# Reading substitutions at a minibinder interface with a DUF1508 protein

The target, a DUF1508 domain-containing protein from Pedobacter: MAKFQIIKDLDNKFHFNLKLKSGDIVLHSADKTAAKISCEKQVELVRANSQFAQRFSRQTDEQGSFFILKDADNQVLARSGYYEYWLDMERSIAAVRSHTHDAEVDDLTTAAKAAALDLVAE

The starting design, a minibinder of 65 residues: MSEEDKEKEKRRKRIYKILDKEYKKTALKVRSIFEKLGIPYNEESLKVFDLILETFEKMFEILTQ

A model of the two together, with the target as the first chain:
Amino acid sequence: MAKFQIIKDLDNKFHFNLKLKSGDIVLHSADKTAAKISCEKQVELVRANSQFAQRFSRQTDEQGSFFILKDADNQVLARSGYYEYWLDMERSIAAVRSHTHDAEVDDLTTAAKAAALDLVAE
Amino acid sequence: MSEEDKEKEKRRKRIYKILDKEYKKTALKVRSIFEKLGIPYNEESLKVFDLILETFEKMFEILTQ
């Protein structure tokens, strides 16, 4: 089961990841928030907007390829990490579209859990 | 991992790299065709890109079975 993970970082800011059953992290919040409830609202916006294929934008820069999820007003809600292969990026987009509406929220607001996520999120 | 398993994984990676490069070219070309012909991006027309992805995934399966 895919899970949204809410994390409080060392700056006391909140952000989220989307983690697939495989352990792959395919989505990161675009911005950190000062309040957990603001981060929870961002998750709900991701659920709603990920249902529309046209709200995913494929980007390439000097580090590689990634995607951005946007709302109807082109505001950035979330972004991926970098992919070496476009096929992997597209599979991740498909997984986001398939799993976000029913992914549960896992509240990981401890420093130890946040550190463990940093080791996995490459 | 046995030596045979390592060689199979190297072959799979080589094939995936080739297919990825060709997939990207194909997807970008189809997008260019949509733009030239004025095909709107909507739920129906975007299914073309789902089919392209599925095609390349099937080719990978065939080449690595």
């Amino acid at each position: 089961m895919a899970k949204f993970q809410i994390i409080k970082d060392l700056d006391n800011k909140f952000h989220f990841n989307l983690k697939l059953k495989s352990g792959d992290i395919v989505l990161h919040s675009a911005d950190k928030t000062a309040a957990k409830i603001s981060c929870e609202k961002q998750v709900e916006l991701v659920r709603a907007n990920s249902q529309f294929a046209q709200r995913f934008s494929r980007q390439t820069d000097e580090q590689g390829s990634f995607f951005i999820l946007k709302d109807a007003d082109n505001q950035v809600l979330a972004r991926s990490g970098y992919y070496e292969y476009w096929l992997d990026m597209e599979r991740s987009i498909a997984a986001v579209r398939s799993h976000t509406h029913d992914a549960e929220v896992d509240d990981l607001t401890t420093a130890a859990k946040a550190a463990a996520l940093d080791l996995v999120a490459e | 991992m046995s030596e045979e398993d390592k060689e199979k994984e190297k072959r799979r990676k080589r094939i995936y790299k080739i297919l990825d490069k060709e997939y990207k070219k194909t997807a970008l070309k189809v997008r260019s065709i949509f733009e030239k012909l004025g095909i709107p991006y909507n739920e129906e027309s975007l299914k073309v890109f789902d089919l392209i992805l599925e095609t390349f995934e099937k080719m990978f399966e065939i080449l690595t079975q």

The site centred on target residues Tyr85, Trp86, Leu87 and Asp88, where a loop runs into a helix. The target's charged Glu90, Arg91 and Arg97 followed this largely hydrophobic patch, and Ala53 and its neighbours formed another part of the site. The binder's first helix lay against the patch, while its second reached target Ala53, Glu90, Arg91 and Arg97.

All structures and binding effects described here are computed estimates, which only experiments could confirm. Each trial was made from, and compared with, the best design so far, called the template.

## 1. Tyr23→Met

Tyr23→Met was predicted to weaken binding greatly. In the template, this first-helix tyrosine rested against target Trp86, Leu87 and Glu90. The variant could not be placed reliably on the target, so its contacts are unknown, but a thin, flexible methionine probably could not replace a broad aromatic ring. The starting design remained the template.

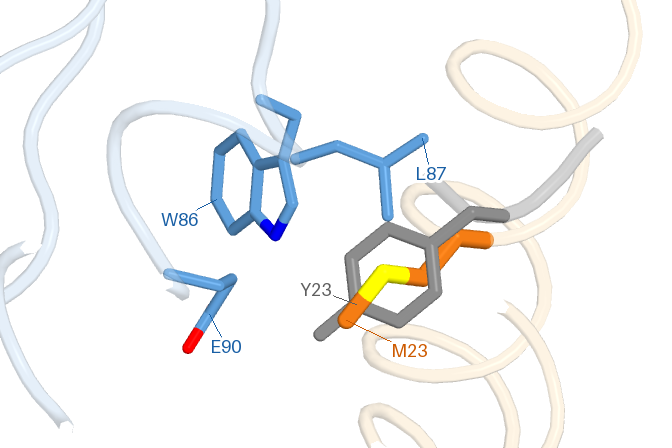
Binder Tyr23→Met, with the old side chain in gray, the new one in orange, and target Trp86, Leu87 and Glu90 in blue. Each close-up shows one of several predicted models, with close polar atoms joined by dashes; some don't hold up in repeat predictions, and the text doesn't count them.

## 2. Glu57→Asn

With Glu57→Asn, in the second helix, predicted affinity was about the same, and the template was kept. The glutamate had formed a salt bridge with target Arg91, whereas asparagine only grazed target Leu87. Elsewhere, binder Tyr23 gained a hydrogen bond to target Glu90. Either the salt bridge was worth little or the new bond made up for it.

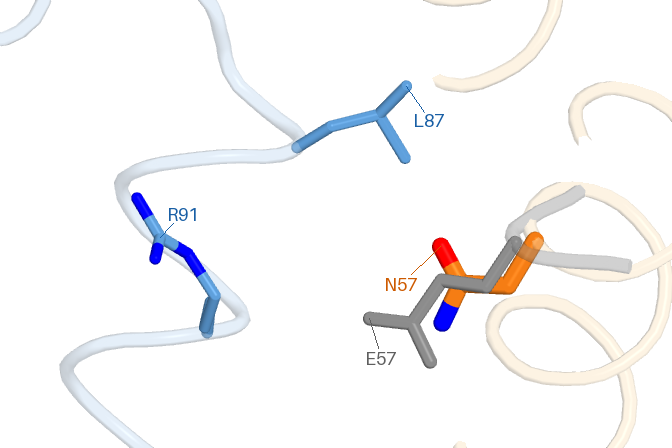
Binder Glu57→Asn beside target Leu87 and Arg91.

## 3. Asp20→Gly

The Asp20→Gly variant was expected to be a far weaker binder and was set aside. From the first helix, the aspartate had fitted against target Tyr85, Trp86 and Leu87 and hydrogen-bonded to the backbone of Trp86 and Leu87. Backbone NH groups at the start of a helix lack their usual partners, so a carboxylate suits them well. Glycine has no side chain to offer and also tends to loosen helices, which may explain why no dependable binding arrangement emerged.

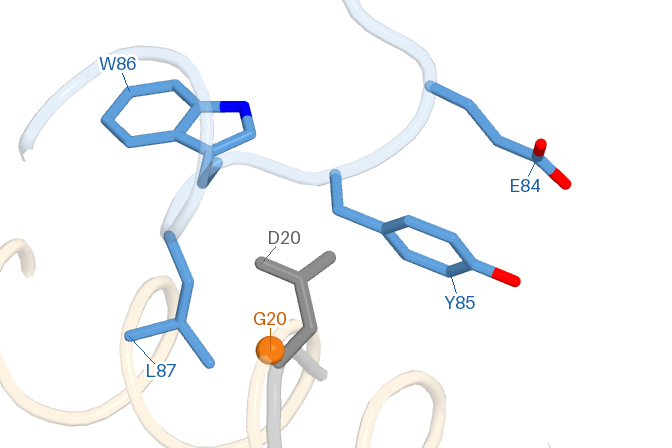
Binder Asp20→Gly, laid onto the template's pose, with target Glu84, Tyr85, Trp86 and Leu87.

## 4. Phe56→Leu

Predicted affinity decreased with Phe56→Leu, so phenylalanine stayed. Both side chains made only marginal contact with target Leu87 from the second helix, and binder Glu43 even gained a salt bridge to target Arg97. The contacts do not explain the loss, though the larger ring may have helped hold the binder's own helices together.

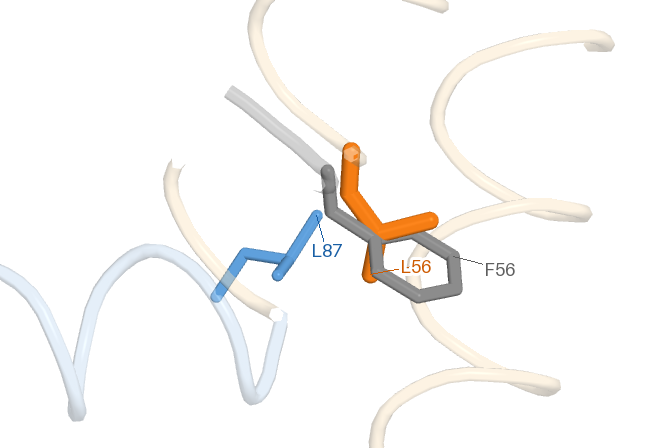
Binder Phe56→Leu near target Leu87.

## 5. Leu19→Glu + Phe56→Ala

Together, Leu19→Glu + Phe56→Ala were predicted to weaken binding severely, and neither was kept. The original residues, one on each helix, only brushed target Leu87, yet the variant had no well-defined position on the target. Adding a charge and removing a large ring may have disturbed the binder's hydrophobic packing, but the two effects cannot be separated.

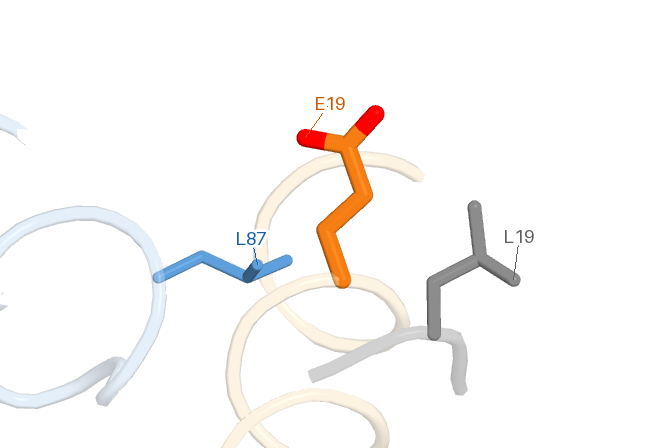
Binder Leu19→Glu near target Leu87, with the variant superimposed on the template's pose.

## 6. Asp20→Asn

Asp20→Asn sharply decreased predicted affinity and was dropped. The modelled complex was too uncertain to show whether the hydrogen bonds to the backbone of target Trp86 and Leu87 survived. Asparagine is close to aspartate in size, but it is neutral and replaces an accepting oxygen with a donating NH₂ group. This suggests that the site favored the carboxylate itself.

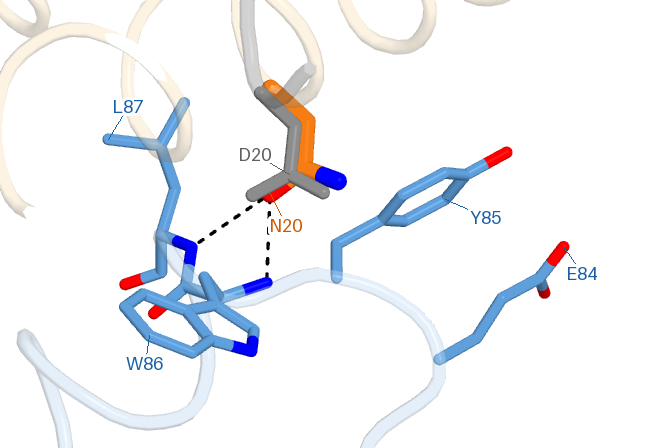
Binder Asp20→Asn facing target Glu84, Tyr85, Trp86 and Leu87.

## 7. Glu57→Met

Glu57→Met was predicted to strengthen binding, and the variant became the template. The salt bridge to target Arg91 gave way to methionine lying against the same residue. Arginine offers a hydrocarbon stem and a flat face as well as a charge, and exposed salt bridges often yield little because water competes for both partners. Since asparagine had removed the charge without benefit, the gain probably came from the new packing.

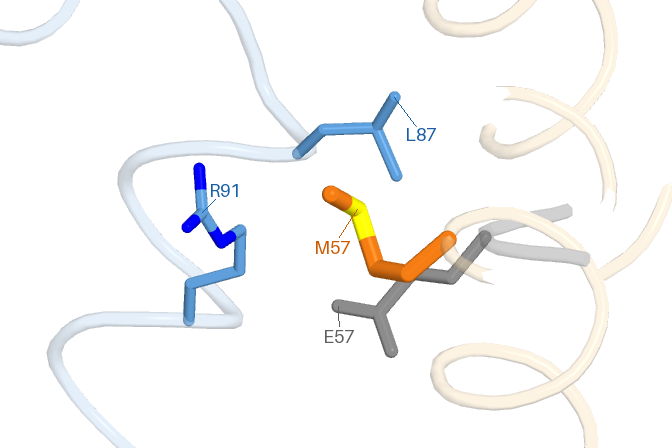
Binder Glu57→Met with target Leu87 and Arg91.

## 8. Phe34→Met

Phe34→Met left predicted affinity essentially unchanged and was not adopted. Neither side chain kept up any contact with the target from this first-helix position. Whatever phenylalanine did within the binder, another sizeable hydrophobic residue apparently did about as well.

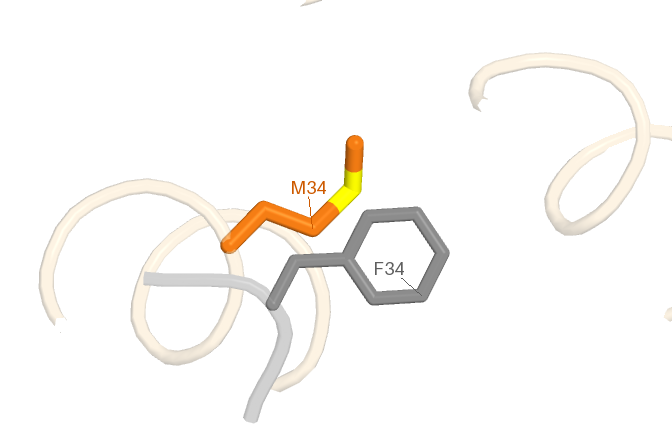
Binder Phe34→Met, with no target residue close enough to be drawn.

## 9. Lys24→Gln + Glu43→Arg

The Lys24→Gln + Glu43→Arg variant was expected to bind about as well as the template, which stayed in place. At binder position 24, glutamine leaned on target Trp86 as lysine had. In the current template, binder Glu43 on the second helix formed a hydrogen bond to the backbone of target Ala53 and a salt bridge with target Arg97, while arginine made no lasting contact. Those bonds may have added little here, or the glutamine may have offset their loss.

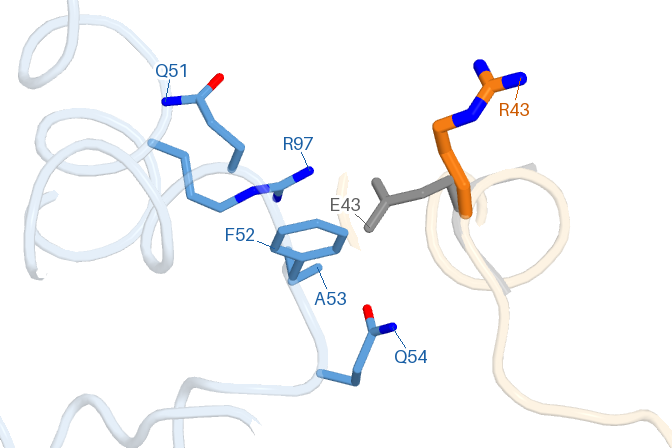
Binder Glu43→Arg with target Gln51, Phe52, Ala53, Gln54 and Arg97.

## 10. Lys17→Leu + Tyr23→Val

Predicted affinity decreased steeply with Lys17→Leu + Tyr23→Val, and the pair was discarded. Binder Lys17 had lain against target Tyr85, and binder Tyr23 against target Trp86, Leu87 and Glu90. No trustworthy placement was found for the variant. Losing the ring is a plausible cause, given the methionine result at position 23, but the substitution at position 17 was not tested alone.

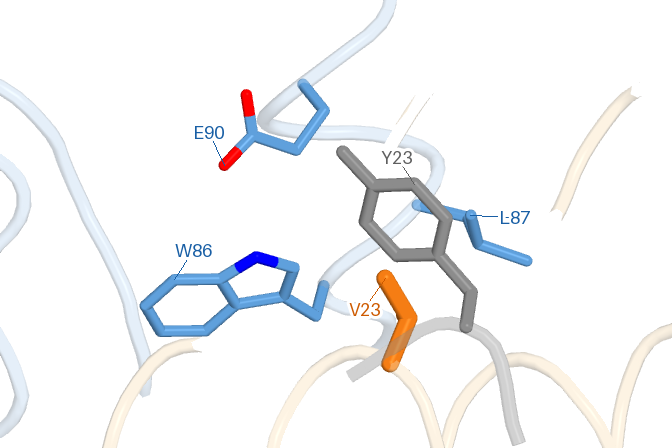
Binder Tyr23→Val beside target Trp86, Leu87 and Glu90.

## 11. Tyr41→Glu + Asn42→Thr

Tyr41→Glu + Asn42→Thr, in the binder's loop, increased predicted affinity, and both entered the template. Neither original residue had engaged the target consistently. Afterwards, binder Glu41 lightly touched target Gln54, Thr42 still had no steady partner on the target, and neighbouring Glu43 gained contact with target Phe52. The benefit may have been indirect, with the altered loop seating the start of the second helix more snugly. This trial alone could not assign it to either substitution.

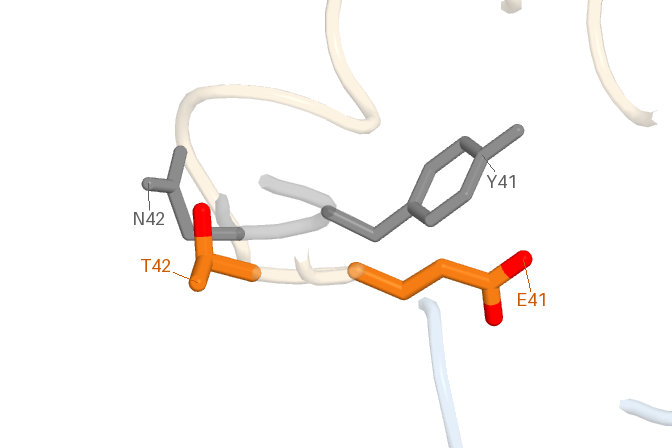
Binder Tyr41→Glu + Asn42→Thr, with no target residue near enough to be shown.

## 12. Glu41→Tyr

The reversal Glu41→Tyr was predicted to weaken binding, so glutamate was retained. Either residue only skimmed target Gln54. However, binder Glu43 lost its contact with target Phe52, its hydrogen bond to the Ala53 backbone and its salt bridge with Arg97. Because binder Thr42 stayed in place, this trial isolated a contribution from Glu41, probably through the positioning of nearby residues.

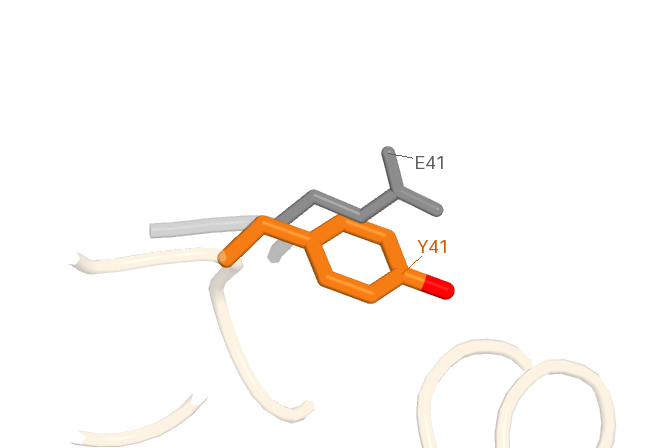
Binder Glu41→Tyr, with no target residue within drawing range.

## 13. Tyr23→His

With Tyr23→His, the design was expected to be a weaker binder, and tyrosine stayed. Histidine preserved the contacts with target Leu87 and Glu90 but lost the one with Trp86. The penalty was milder than with methionine, which suggests that a smaller aromatic ring could do part of the tyrosine's job.

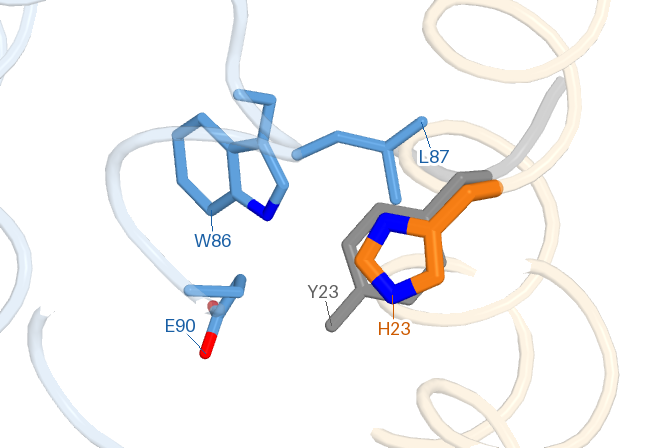
Binder Tyr23→His with target Trp86, Leu87 and Glu90.

## 14. Arg31→Trp + Met57→Glu

Arg31→Trp + Met57→Glu brought a large decrease in predicted affinity and went no further. On the first helix, binder Arg31 had sat near target Arg58, a potentially repulsive pairing, and tryptophan removed that charge without forming a stable contact. Binder position 57 traded its packing against target Arg91 for the earlier salt bridge. Trial 7 suggests that this reversal explains some of the loss, but the tryptophan's own effect is unknown.

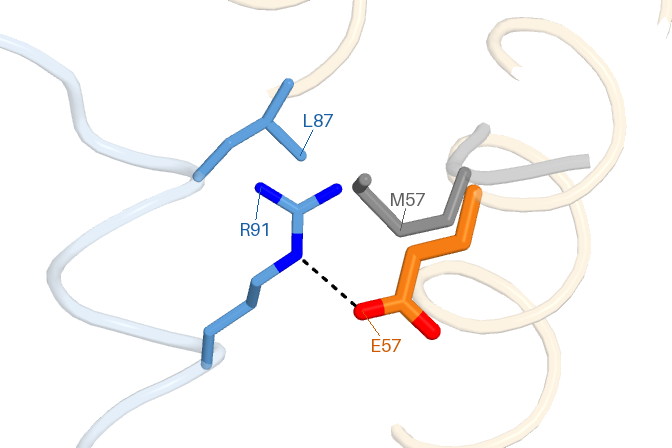
Binder Met57→Glu next to target Leu87 and Arg91.

## 15. Asp20→Glu

Asp20→Glu was predicted to weaken binding drastically, leaving the template unchanged. Glutamate kept the charge, yet the variant had no clear docking position. Its extra methylene group probably pushed the carboxylate out of line with the backbone of target Trp86 and Leu87. Taken with glycine and asparagine, this implies that both charge and length mattered.

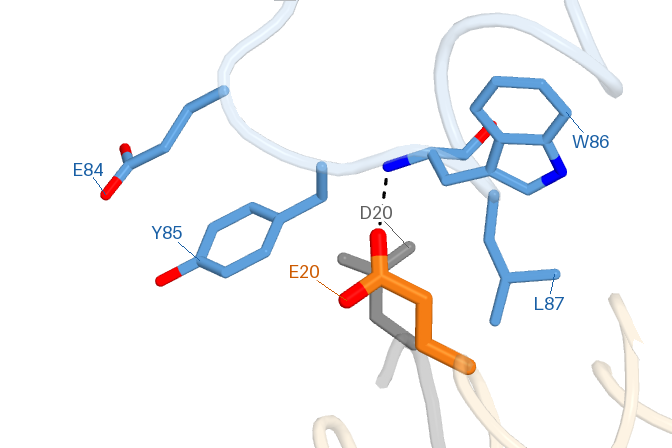
Binder Asp20→Glu alongside target Glu84, Tyr85, Trp86 and Leu87.

## 16. Ala27→Val

Predicted affinity increased with Ala27→Val, which was carried into the template. Alanine had made no persistent contact from the first helix, whereas valine reached target Trp86, as binder Leu28 now did too. Further away, a backbone hydrogen bond formed between binder Glu41 and target Gln54, and binder Glu43 settled against target Ala53 while losing its salt bridge to Arg97. Fuller hydrophobic cover of the tryptophan is a likely reason for the gain, although the distant adjustments may have contributed.

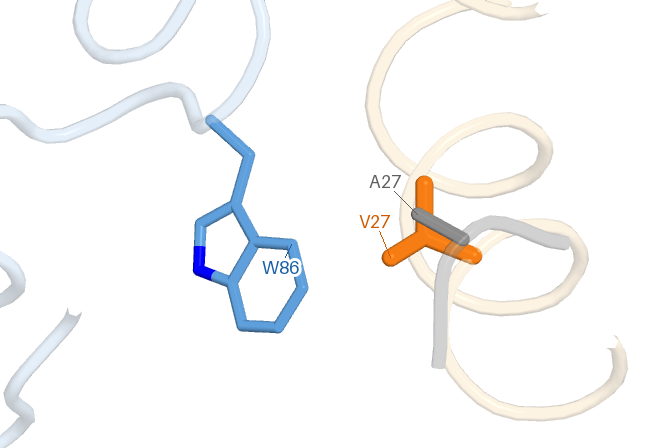
Binder Ala27→Val beside target Trp86.

## 17. Tyr16→Arg

The Tyr16→Arg variant was expected to be a much weaker binder and was not kept. This first-helix tyrosine had nestled against target Tyr85, Leu87 and Asp88, with a hydrogen bond to Asp88. With arginine, the binder's position could not be established. Although arginine could in principle pair with that aspartate, it probably fitted the hydrophobic surface poorly, and it may have been repelled by target Arg91.

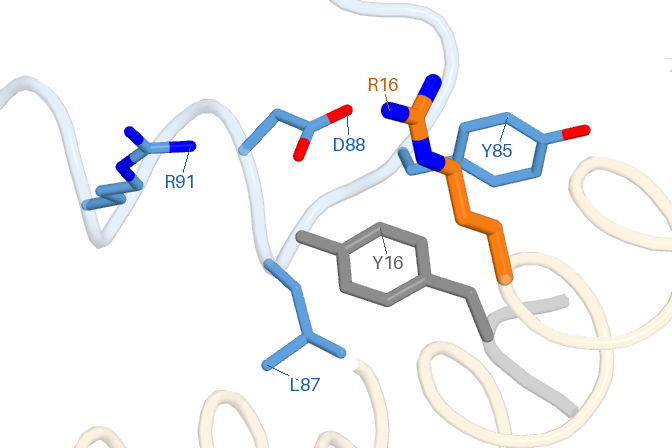
Binder Tyr16→Arg with target Tyr85, Leu87, Asp88 and Arg91.

## The final design

The best design overall was the template from trial 16: MSEEDKEKEKRRKRIYKILDKEYKKTVLKVRSIFEKLGIPETEESLKVFDLILETFMKMFEILTQ

It carried Ala27→Val + Tyr41→Glu + Asn42→Thr + Glu57→Met. Its interface was modelled with confidence, and it was expected to be a far stronger binder than the starting design.

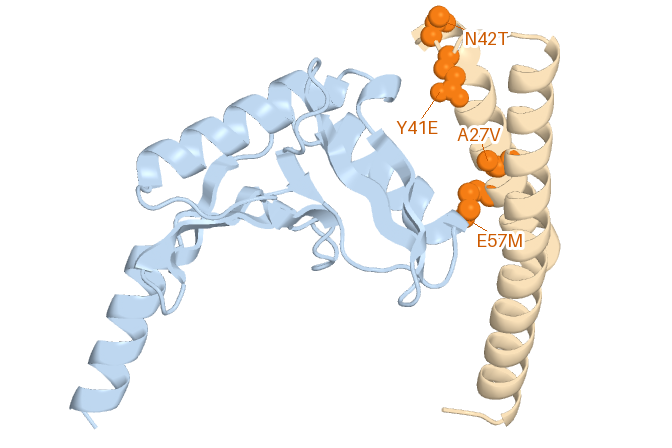
The whole final complex, with the target in pale blue, the binder in pale orange, and the side chains that differ from the start as orange spheres.

## What this target wants from a binder

The predictions favor an interface anchored by the binder's Tyr16, Asp20 and Tyr23. Position 20 appears to need a short carboxylate that meets the backbone of target Trp86 and Leu87. On either side, positions 16 and 23 did best with tyrosine rings against target Leu87 and its neighbours.

Around this core, the predictions favor hydrophobic packing, with valine at binder position 27 against target Trp86 and methionine at position 57 against target Arg91. In the binder's loop, they prefer glutamate to tyrosine at position 41, at least beside Thr42. The binder's Leu46, Asp50 and Leu53 also met the target, but their preferences were not tested.

The computed results argue against replacing binder Asp20 even conservatively, giving up either anchoring tyrosine, or shrinking Phe56 despite its slight contact with the target. They also caution against judging a design by its salt bridges, since predicted affinity increased in trials that gave up those from binder positions 43 and 57.